The target is a surface-adhesin protein E-like domain-containing protein from Desulfuromonadales.

Target sequence: MKSILSLLLLTVLLCSCSRDERPDKWAFLSKDRDSTYYYTLDKMKRKDDQHLVKIWVKTVFHDIRHIRDDDVSYAKNMFMIKCDERRYKVNIGFNYSPSNEAVSKTAMEQEVGIPLVIDKTNKEITAPPVTPDPYLPITPDTPAARLYDIVCR

Starting minibinder sequence: MKEVEVSVKKEGNMTIIIARIKAGTSPEKIADELAEALKKVLGLEKSEKNVVKRDLTEYFKEKGIGEEPSVVLIVLSDEGGIEIFYRELTEEEQ

Modelled complex:
Amino acid sequence: MKSILSLLLLTVLLCSCSRDERPDKWAFLSKDRDSTYYYTLDKMKRKDDQHLVKIWVKTVFHDIRHIRDDDVSYAKNMFMIKCDERRYKVNIGFNYSPSNEAVSKTAMEQEVGIPLVIDKTNKEITAPPVTPDPYLPITPDTPAARLYDIVCR
Amino acid sequence: MKEVEVSVKKEGNMTIIIARIKAGTSPEKIADELAEALKKVLGLEKSEKNVVKRDLTEYFKEKGIGEEPSVVLIVLSDEGGIEIFYRELTEEEQ
Repeated sequence: MKSILSLLLLTVLLCSCSRDERPDKWAFLSKDRDSTYYYTLDKMKRKDDQHLVKIWVKTVFHDIRHIRDDDVSYAKNMFMIKCDERRYKVNIGFNYSPSNEAVSKTAMEQEVGIPLVIDKTNKEITAPPVTPDPYLPITPDTPAARLYDIVCR
Repeated sequence: MKEVEVSVKKEGNMTIIIARIKAGTSPEKIADELAEALKKVLGLEKSEKNVVKRDLTEYFKEKGIGEEPSVVLIVLSDEGGIEIFYRELTEEEQ
């Protein structure tokens, strides 16, 4: 009885770790001389009307990289794939230390000088036009090409 | 009014994080609120949010953001990257 109660209490505490807190499942994507690439479907998002897939790719470097003041063992980046155009780009990403902590971003935010418009009457704020960041062709024998074959059927 | 009032709206292919900032708000407080909003929008992990907060804090310090009443926008779009806009508010706009 006492041991069962203690085990039940411990089980309840462990079960409070929701499904949303579980690590993503990384599947092998490809490998080259310098890196092994993985992808996850756990946070994949689709906009079918735009033929767009957003999917995270993990790049595990075979040798630790030294970027500024940080040791980096792997990176995660959001890949954005236009399935109808066979084009892609890499968006926001993070570099990680050997201790699995994010230490830097792989991409920087852009400062844009376009004026910010605020409607004085109702204080509505209008976003400026977005600076284009065009999609690039997917070349053969790349992680993007393999990823395209997996998610764009 | 809170020191930082944050809202999120969607316009087409854009997600827009809007922060209205009271005069005399520290860059650290502004960055904390915006990094938390970005964490929710992008599904960031704790260490990723901390990197974003650190970078935003340094950016806001450099620009002097928070000294005057102001607005900061962070815009995420499918056609662009992540863009930051800011402007001081006039009395009428406050």

All structures and binding outcomes here are computed rather than measured, so experiments could disagree.

## Trial 1: L73P and G80A

Binder L73, in strand 3, rests against target L116, I125 and A127, while loop residue G80 only grazes the target. The L73P/G80A variant shows far poorer predicted binding than the starting design, which remains the baseline. No reliable pose emerges. Proline probably disrupts the strand and its hydrophobic contacts, although alanine may also strain the loop.

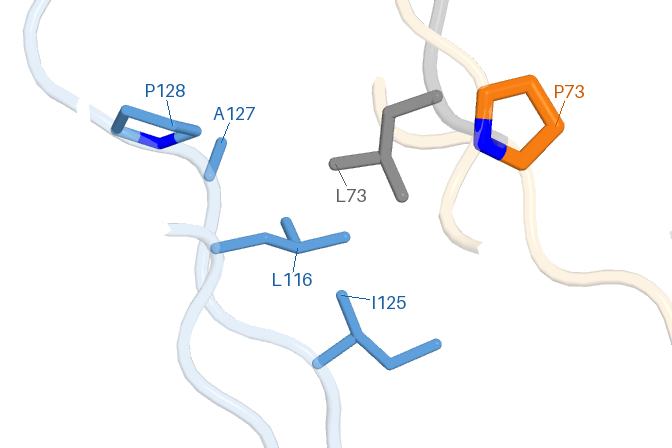
L73P overlaid on the earlier pose, with the old side chain gray, the new one orange, and target L116, I125, A127 and P128 blue. Throughout, dashed lines are the polar contacts of just the one model drawn; the text goes by what most predictions agree on, which may be fewer bonds.

## Trial 2: E48P and F85L

Binder E48, in helix 2, contacts target F94 and Y96 and hydrogen-bonds to the latter. Binder F85, in strand 4, covers target V112, I114 and P128. In the predictions, E48P with F85L seems to hurt binding severely. The variant cannot be placed with confidence. Proline may distort the helix and leucine may underfill the hydrophobic patch, but their effects are not separated.

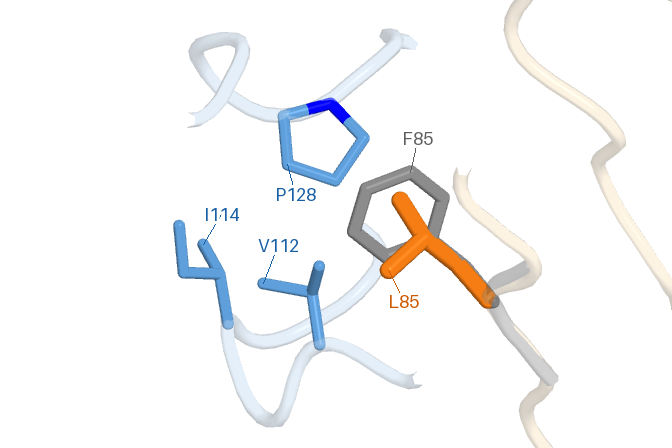
F85L overlaid on the earlier pose, with target V112, I114 and P128.

## Trial 3: S47F

Binder S47, in helix 2, sits against target A102 and hydrogen-bonds to its backbone. When S47F is introduced into the baseline, predicted binding declines sharply. The binding pose becomes uncertain. Phenylalanine lacks the hydrogen-bonding hydroxyl and is probably too bulky this close to the target backbone.

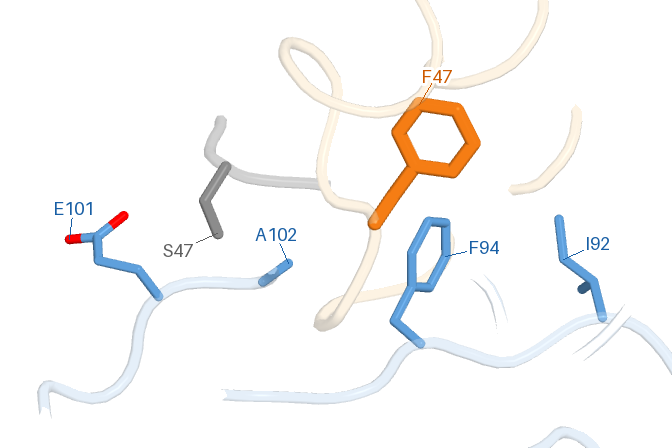
S47F overlaid on the earlier pose, with target I92, F94, E101 and A102.

## Trial 4: M14K and E83Q

Binder M14, in strand 2, touches target V130. Binder E83, in strand 4, contacts target V112, V130 and T131 and hydrogen-bonds to the T131 side chain and backbone. With M14K and E83Q, the complex is predicted to form about as readily, and neither is retained. Lysine keeps the V130 contact, whereas glutamine loses the hydrogen bonds. The replacements could each be neutral or could offset one another.

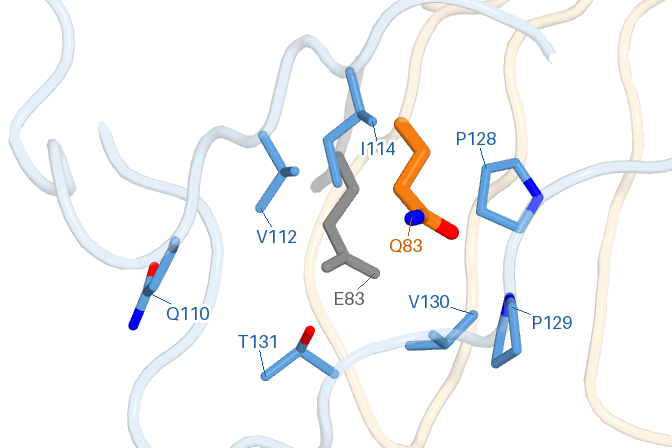
E83Q with target residues including V112, P129, V130 and T131.

## Trial 5: Q94L

The binder's C-terminal Q94 hydrogen-bonds through its backbone to target K123. The Q94L variant shows poorer computed binding. The backbone bond survives, so local contacts do not explain the result. Elsewhere, binder S77 and D78 lose contacts with target V130, M80 and K89, which may contribute, although D78 and its neighbor E79 gain others.

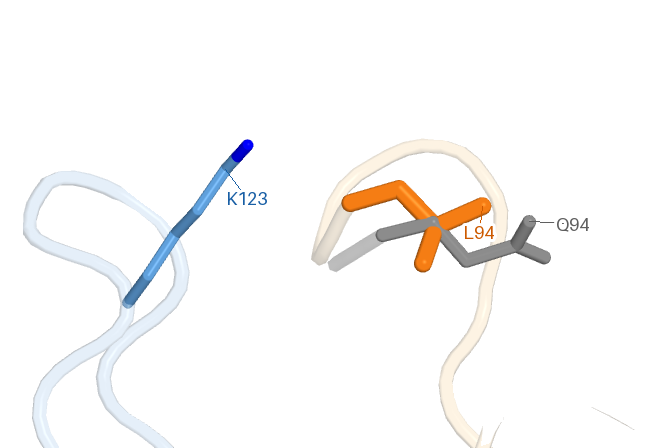
Q94L with target K123.

## Trial 6: L44R

Binder L44, in a loop, lies against target F94. L44R seems to hurt modelled binding greatly. Arginine forms a salt bridge with target D24 and touches W56, but it leaves F94 and approaches the positive charge of target K76. Binder V51 also loses F94. Lost hydrophobic packing and charge repulsion probably outweigh the new salt bridge.

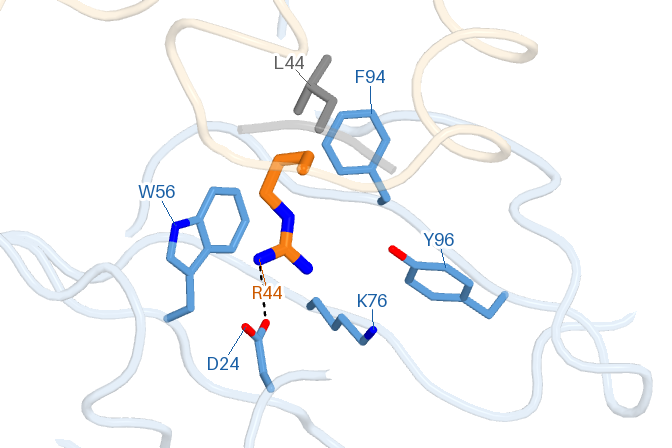
L44R with target D24, W56, K76, F94 and Y96.

## Trial 7: R20Q

Binder R20, in strand 2, makes only glancing contact with target K123 and I125. When R20Q enters the baseline, predicted binding falls steeply. Glutamine finds no stable partner, the pose shifts, and binder V51, E83 and R87 lose packing against target F94, V112 and I118, respectively. Arginine may help maintain the binder's fold or orientation, but its sparse contacts do not explain so large an effect.

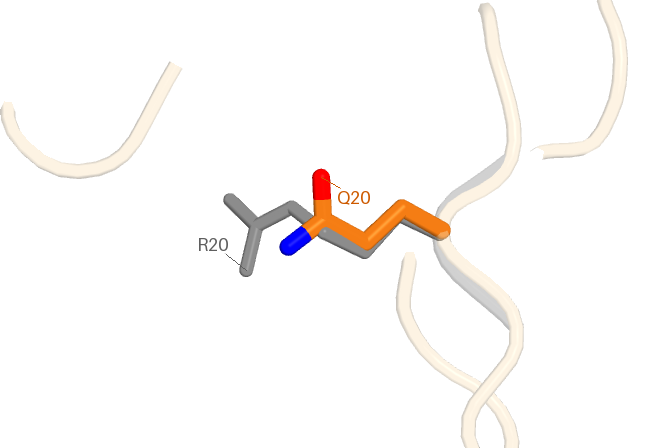
R20Q with the old binder overlaid on the new pose and no target residue near enough to draw.

## Trial 8: V52I and F85W

Binder V52, in helix 2, contacts target F94, and binder F85 covers target V112, I114 and P128. With V52I and F85W, the complex is predicted to form more readily, and this variant becomes the baseline. Isoleucine stays on F94, while tryptophan keeps the phenylalanine's partners and also reaches target L116. Binder K9 and E45 gain salt bridges with target E124 and K43, respectively. The larger side chains plausibly cover the hydrophobic patches more fully, although neither can be credited alone.

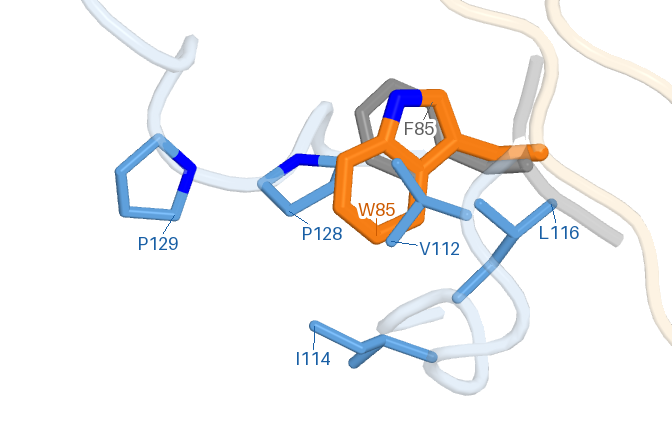
F85W with target V112, I114, L116, P128 and P129.

## Trial 9: S47M and E83Y

Binder S47 and E83 hydrogen-bond to target A102 and T131, respectively. The S47M/E83Y variant shows poorer predicted binding than the new baseline. Methionine lies against target Y96, E101 and A102, and tyrosine against target Q110 and V130, but both positions lose their hydrogen bonds. Added packing apparently fails to compensate for well-placed polar groups at one or both sites.

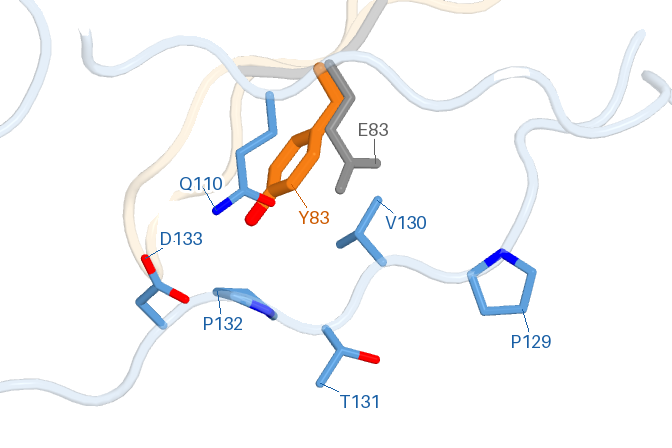
E83Y with target residues including Q110, V130 and T131.

## Trial 10: R54K and L73D

Binder R54, in helix 2, hydrogen-bonds to the backbone of target V103, and binder L73 contacts target L116, I125 and A127. Together, R54K and L73D seem to hurt computed binding severely. The pose shifts, and neither new residue holds a lasting contact. A carboxylate is probably costly to bury in the hydrophobic patch, and the shorter reach of lysine may add to the loss.

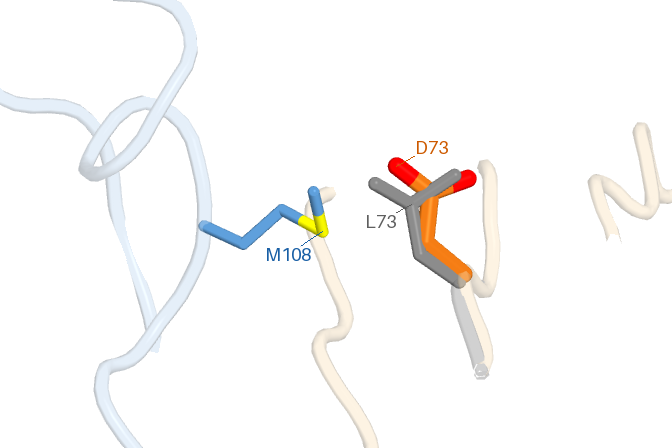
L73D with target M108, the old binder overlaid on the new pose.

## Trial 11: K9N

Binder K9, in strand 1, forms a salt bridge with target E124. When K9N is introduced, predicted binding holds roughly steady, and the baseline is kept. Asparagine has no persistent contact with the target. The salt bridge therefore appears dispensable, as is common for ion pairs that compete with water.

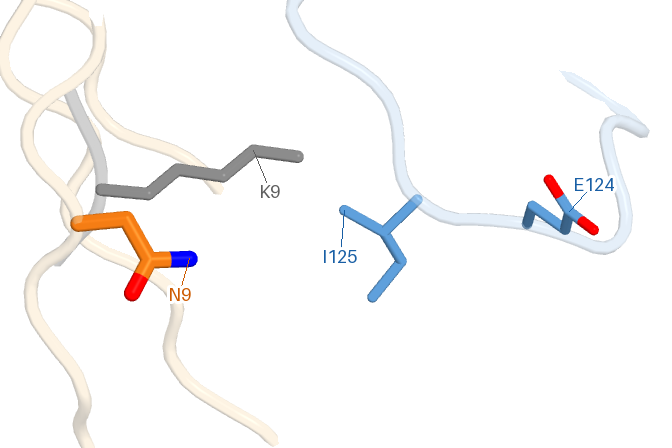
K9N with target E124 and I125.

## Trial 12: K9I and D78S

Binder K9 pairs with target E124. Binder loop residue D78 forms salt bridges with target K47 and K54, touches L52 and M80, and hydrogen-bonds through its backbone to target K89 and Y135. With K9I and D78S, the complex is predicted to form less readily. Isoleucine merely brushes target I125. Serine bonds to target Q50 and keeps the Y135 bond, but loses the salt bridges. Because K9N is tolerated, removal of the aspartate is the likelier cause.

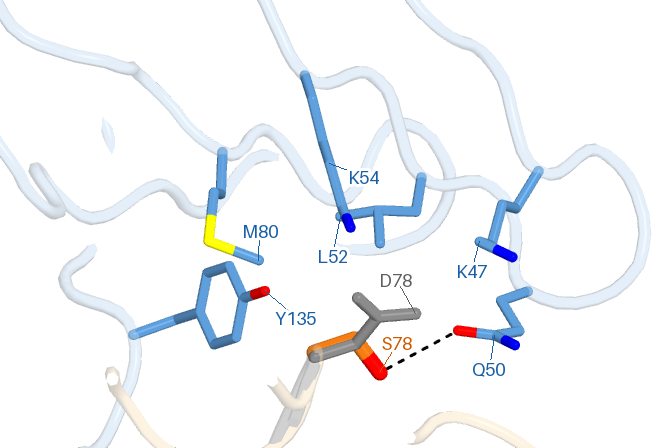
D78S with target K47, Q50, L52, K54, M80 and Y135.

## Trial 13: D55A

Binder D55, in helix 2, forms a salt bridge with target K105. The D55A variant shows essentially unchanged predicted binding and is not carried forward. Alanine scarcely reaches the lysine. This ion pair may contribute little, or alanine's preference for helices may offset its loss.

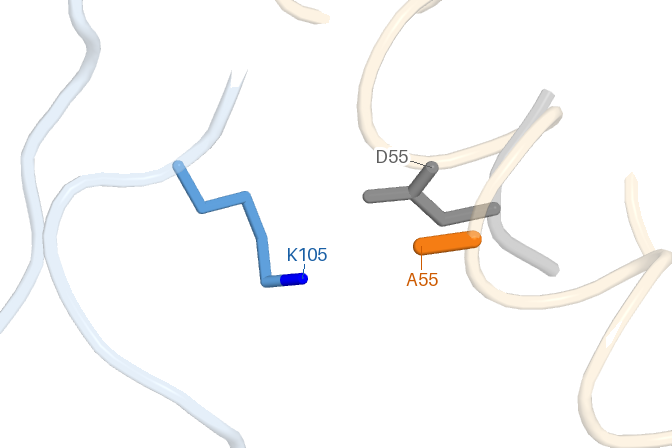
D55A with target K105.

## Trial 14: K9L

Leucine replaces binder K9, the partner of target E124. In the predictions, K9L seems to matter little for binding, and the baseline stands. Leucine makes no consistent target contact. Polar and hydrophobic replacements thus fare alike, suggesting that the interface depends little on this side chain.

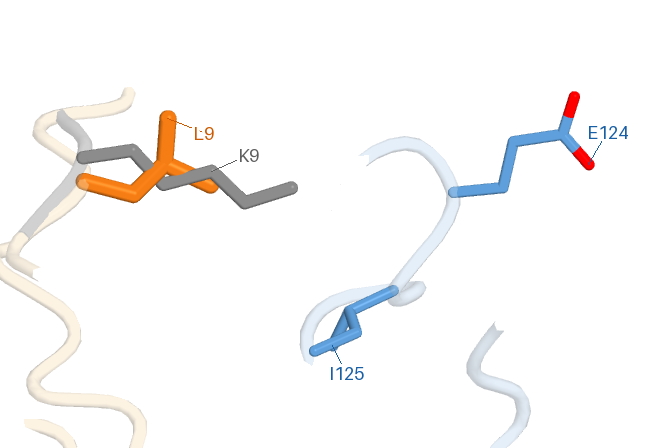
K9L with target E124 and I125.

## Trial 15: E45P and E48D

Binder loop residue E45 forms salt bridges with target K43 and K76, near the similarly acidic target D24. Binder E48 lies across target F94 and Y96. When E45P and E48D are introduced, modelled binding declines sharply. Proline loses the salt bridges. Aspartate keeps the Y96 hydrogen bond but not the aromatic packing, and binder S47 loses target A102. Glutamate's extra length at position 48 and the charge or flexibility at position 45 may both matter.

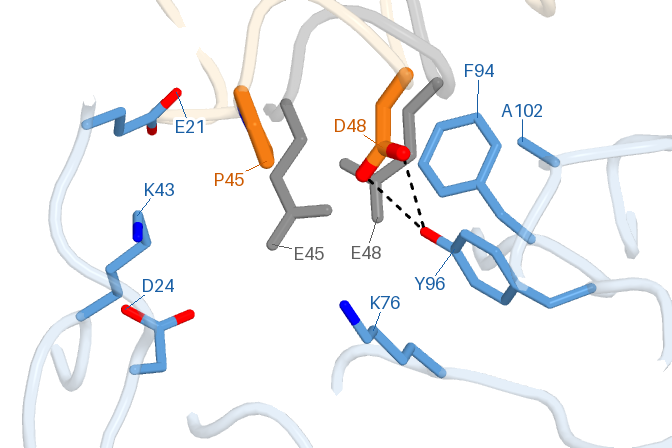
E48D and E45P with target residues including K43, K76, F94 and Y96.

## Trial 16: D78E

Binder D78 pairs with target K47 and K54 beside L52 and M80. With D78E, the complex is predicted to form less readily. Glutamate retains the salt bridges and backbone hydrogen bonds, so these do not explain the decline. Its extra length may nudge the binder, consistent with binder I16 and R87 losing contact with target A127 and I118, respectively.

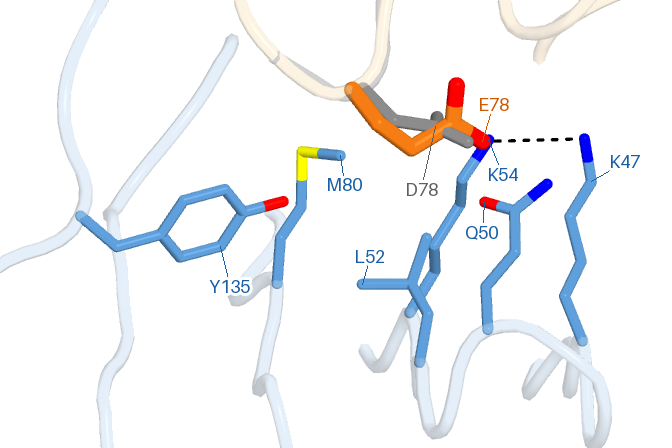
D78E with target K47, Q50, L52, K54, M80 and Y135.

## Trial 17: D78E and I84V

Binder D78 engages target K47 and K54, while binder I84, in strand 4, only skims target Q110, E111 and V112. The D78E/I84V variant shows poorer computed binding. Glutamate keeps the salt bridges but loses the backbone bond to target Y135, and valine remains peripheral. Since D78E alone is unfavorable, it probably accounts for this result.

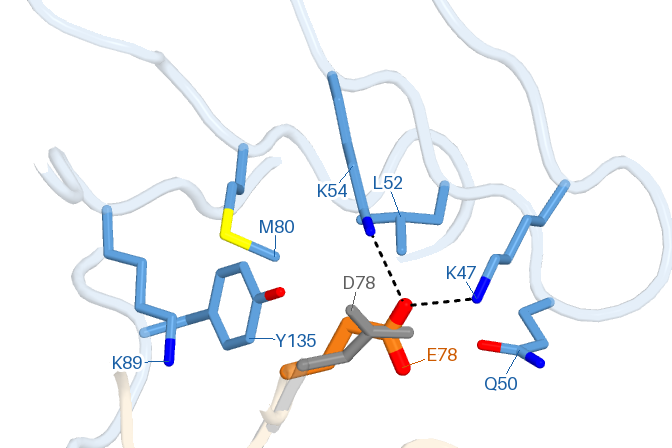
D78E with target residues including K47, K54, K89 and Y135.

## Trial 18: M14K

Binder M14 rests against target V130 and is now replaced alone. M14K seems to help predicted binding and is carried forward. Lysine still contacts V130, presumably through its aliphatic stem. It gains no salt bridge, and those from binder K9 to target E124 and binder E45 to target K76 disappear, so contacts do not explain the gain. E83Q may have masked a benefit in trial 4, although that baseline differs.

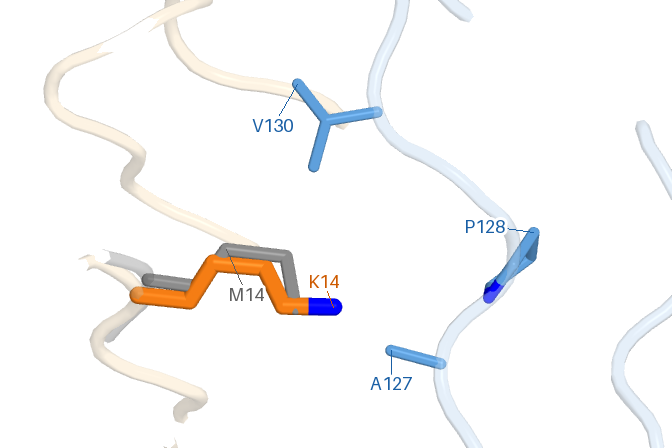
M14K with target A127, P128 and V130.

## Final design and target preferences

The best design carries M14K, V52I and F85W and is predicted to bind far better than the starting design.

Final sequence: MKEVEVSVKKEGNKTIIIARIKAGTSPEKIADELAEALKKVLGLEKSEKNVIKRDLTEYFKEKGIGEEPSVVLIVLSDEGGIEIWYRELTEEEQ

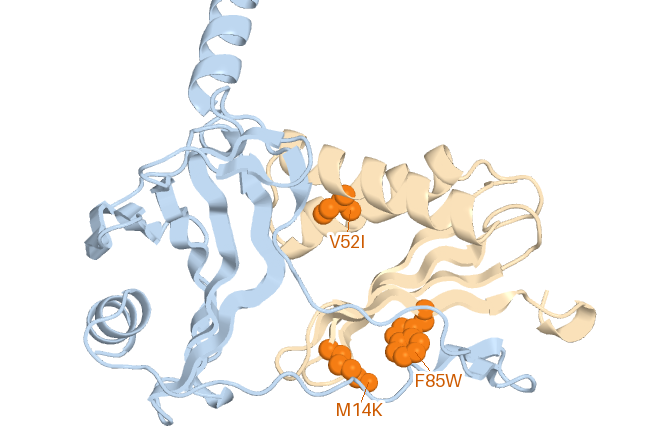
The final complex, with the target pale blue, the binder pale orange and side chains that differ from the start as orange spheres.

The predictions favor hydrophobic coverage of two target regions. Binder L44, V51 and I52 surround target F94, while binder V71, L73 and W85 cover the patch formed by target I114, L116, I125, A127 and P128. Isoleucine at binder position 52 and tryptophan at 85 are favored as a pair, and lysine is preferred to methionine at 14.

Around these regions, the predictions favor polar side chains of particular lengths. Binder position 78 prefers aspartate, even over glutamate, opposite target K47 and K54, and a small serine at 47 suits the backbone of target A102. Binder R20 is worth keeping despite its unclear role. Combined replacements also suggest retaining binder E45, E48, R54 and E83, whereas the salt bridges of binder K9 and D55 appear optional.

The predictions disfavor charge at binder position 44 and bulk at 47. Charge at 73 and proline in the contacting helix, strand or loop also appear best avoided, though these occur only alongside other replacements.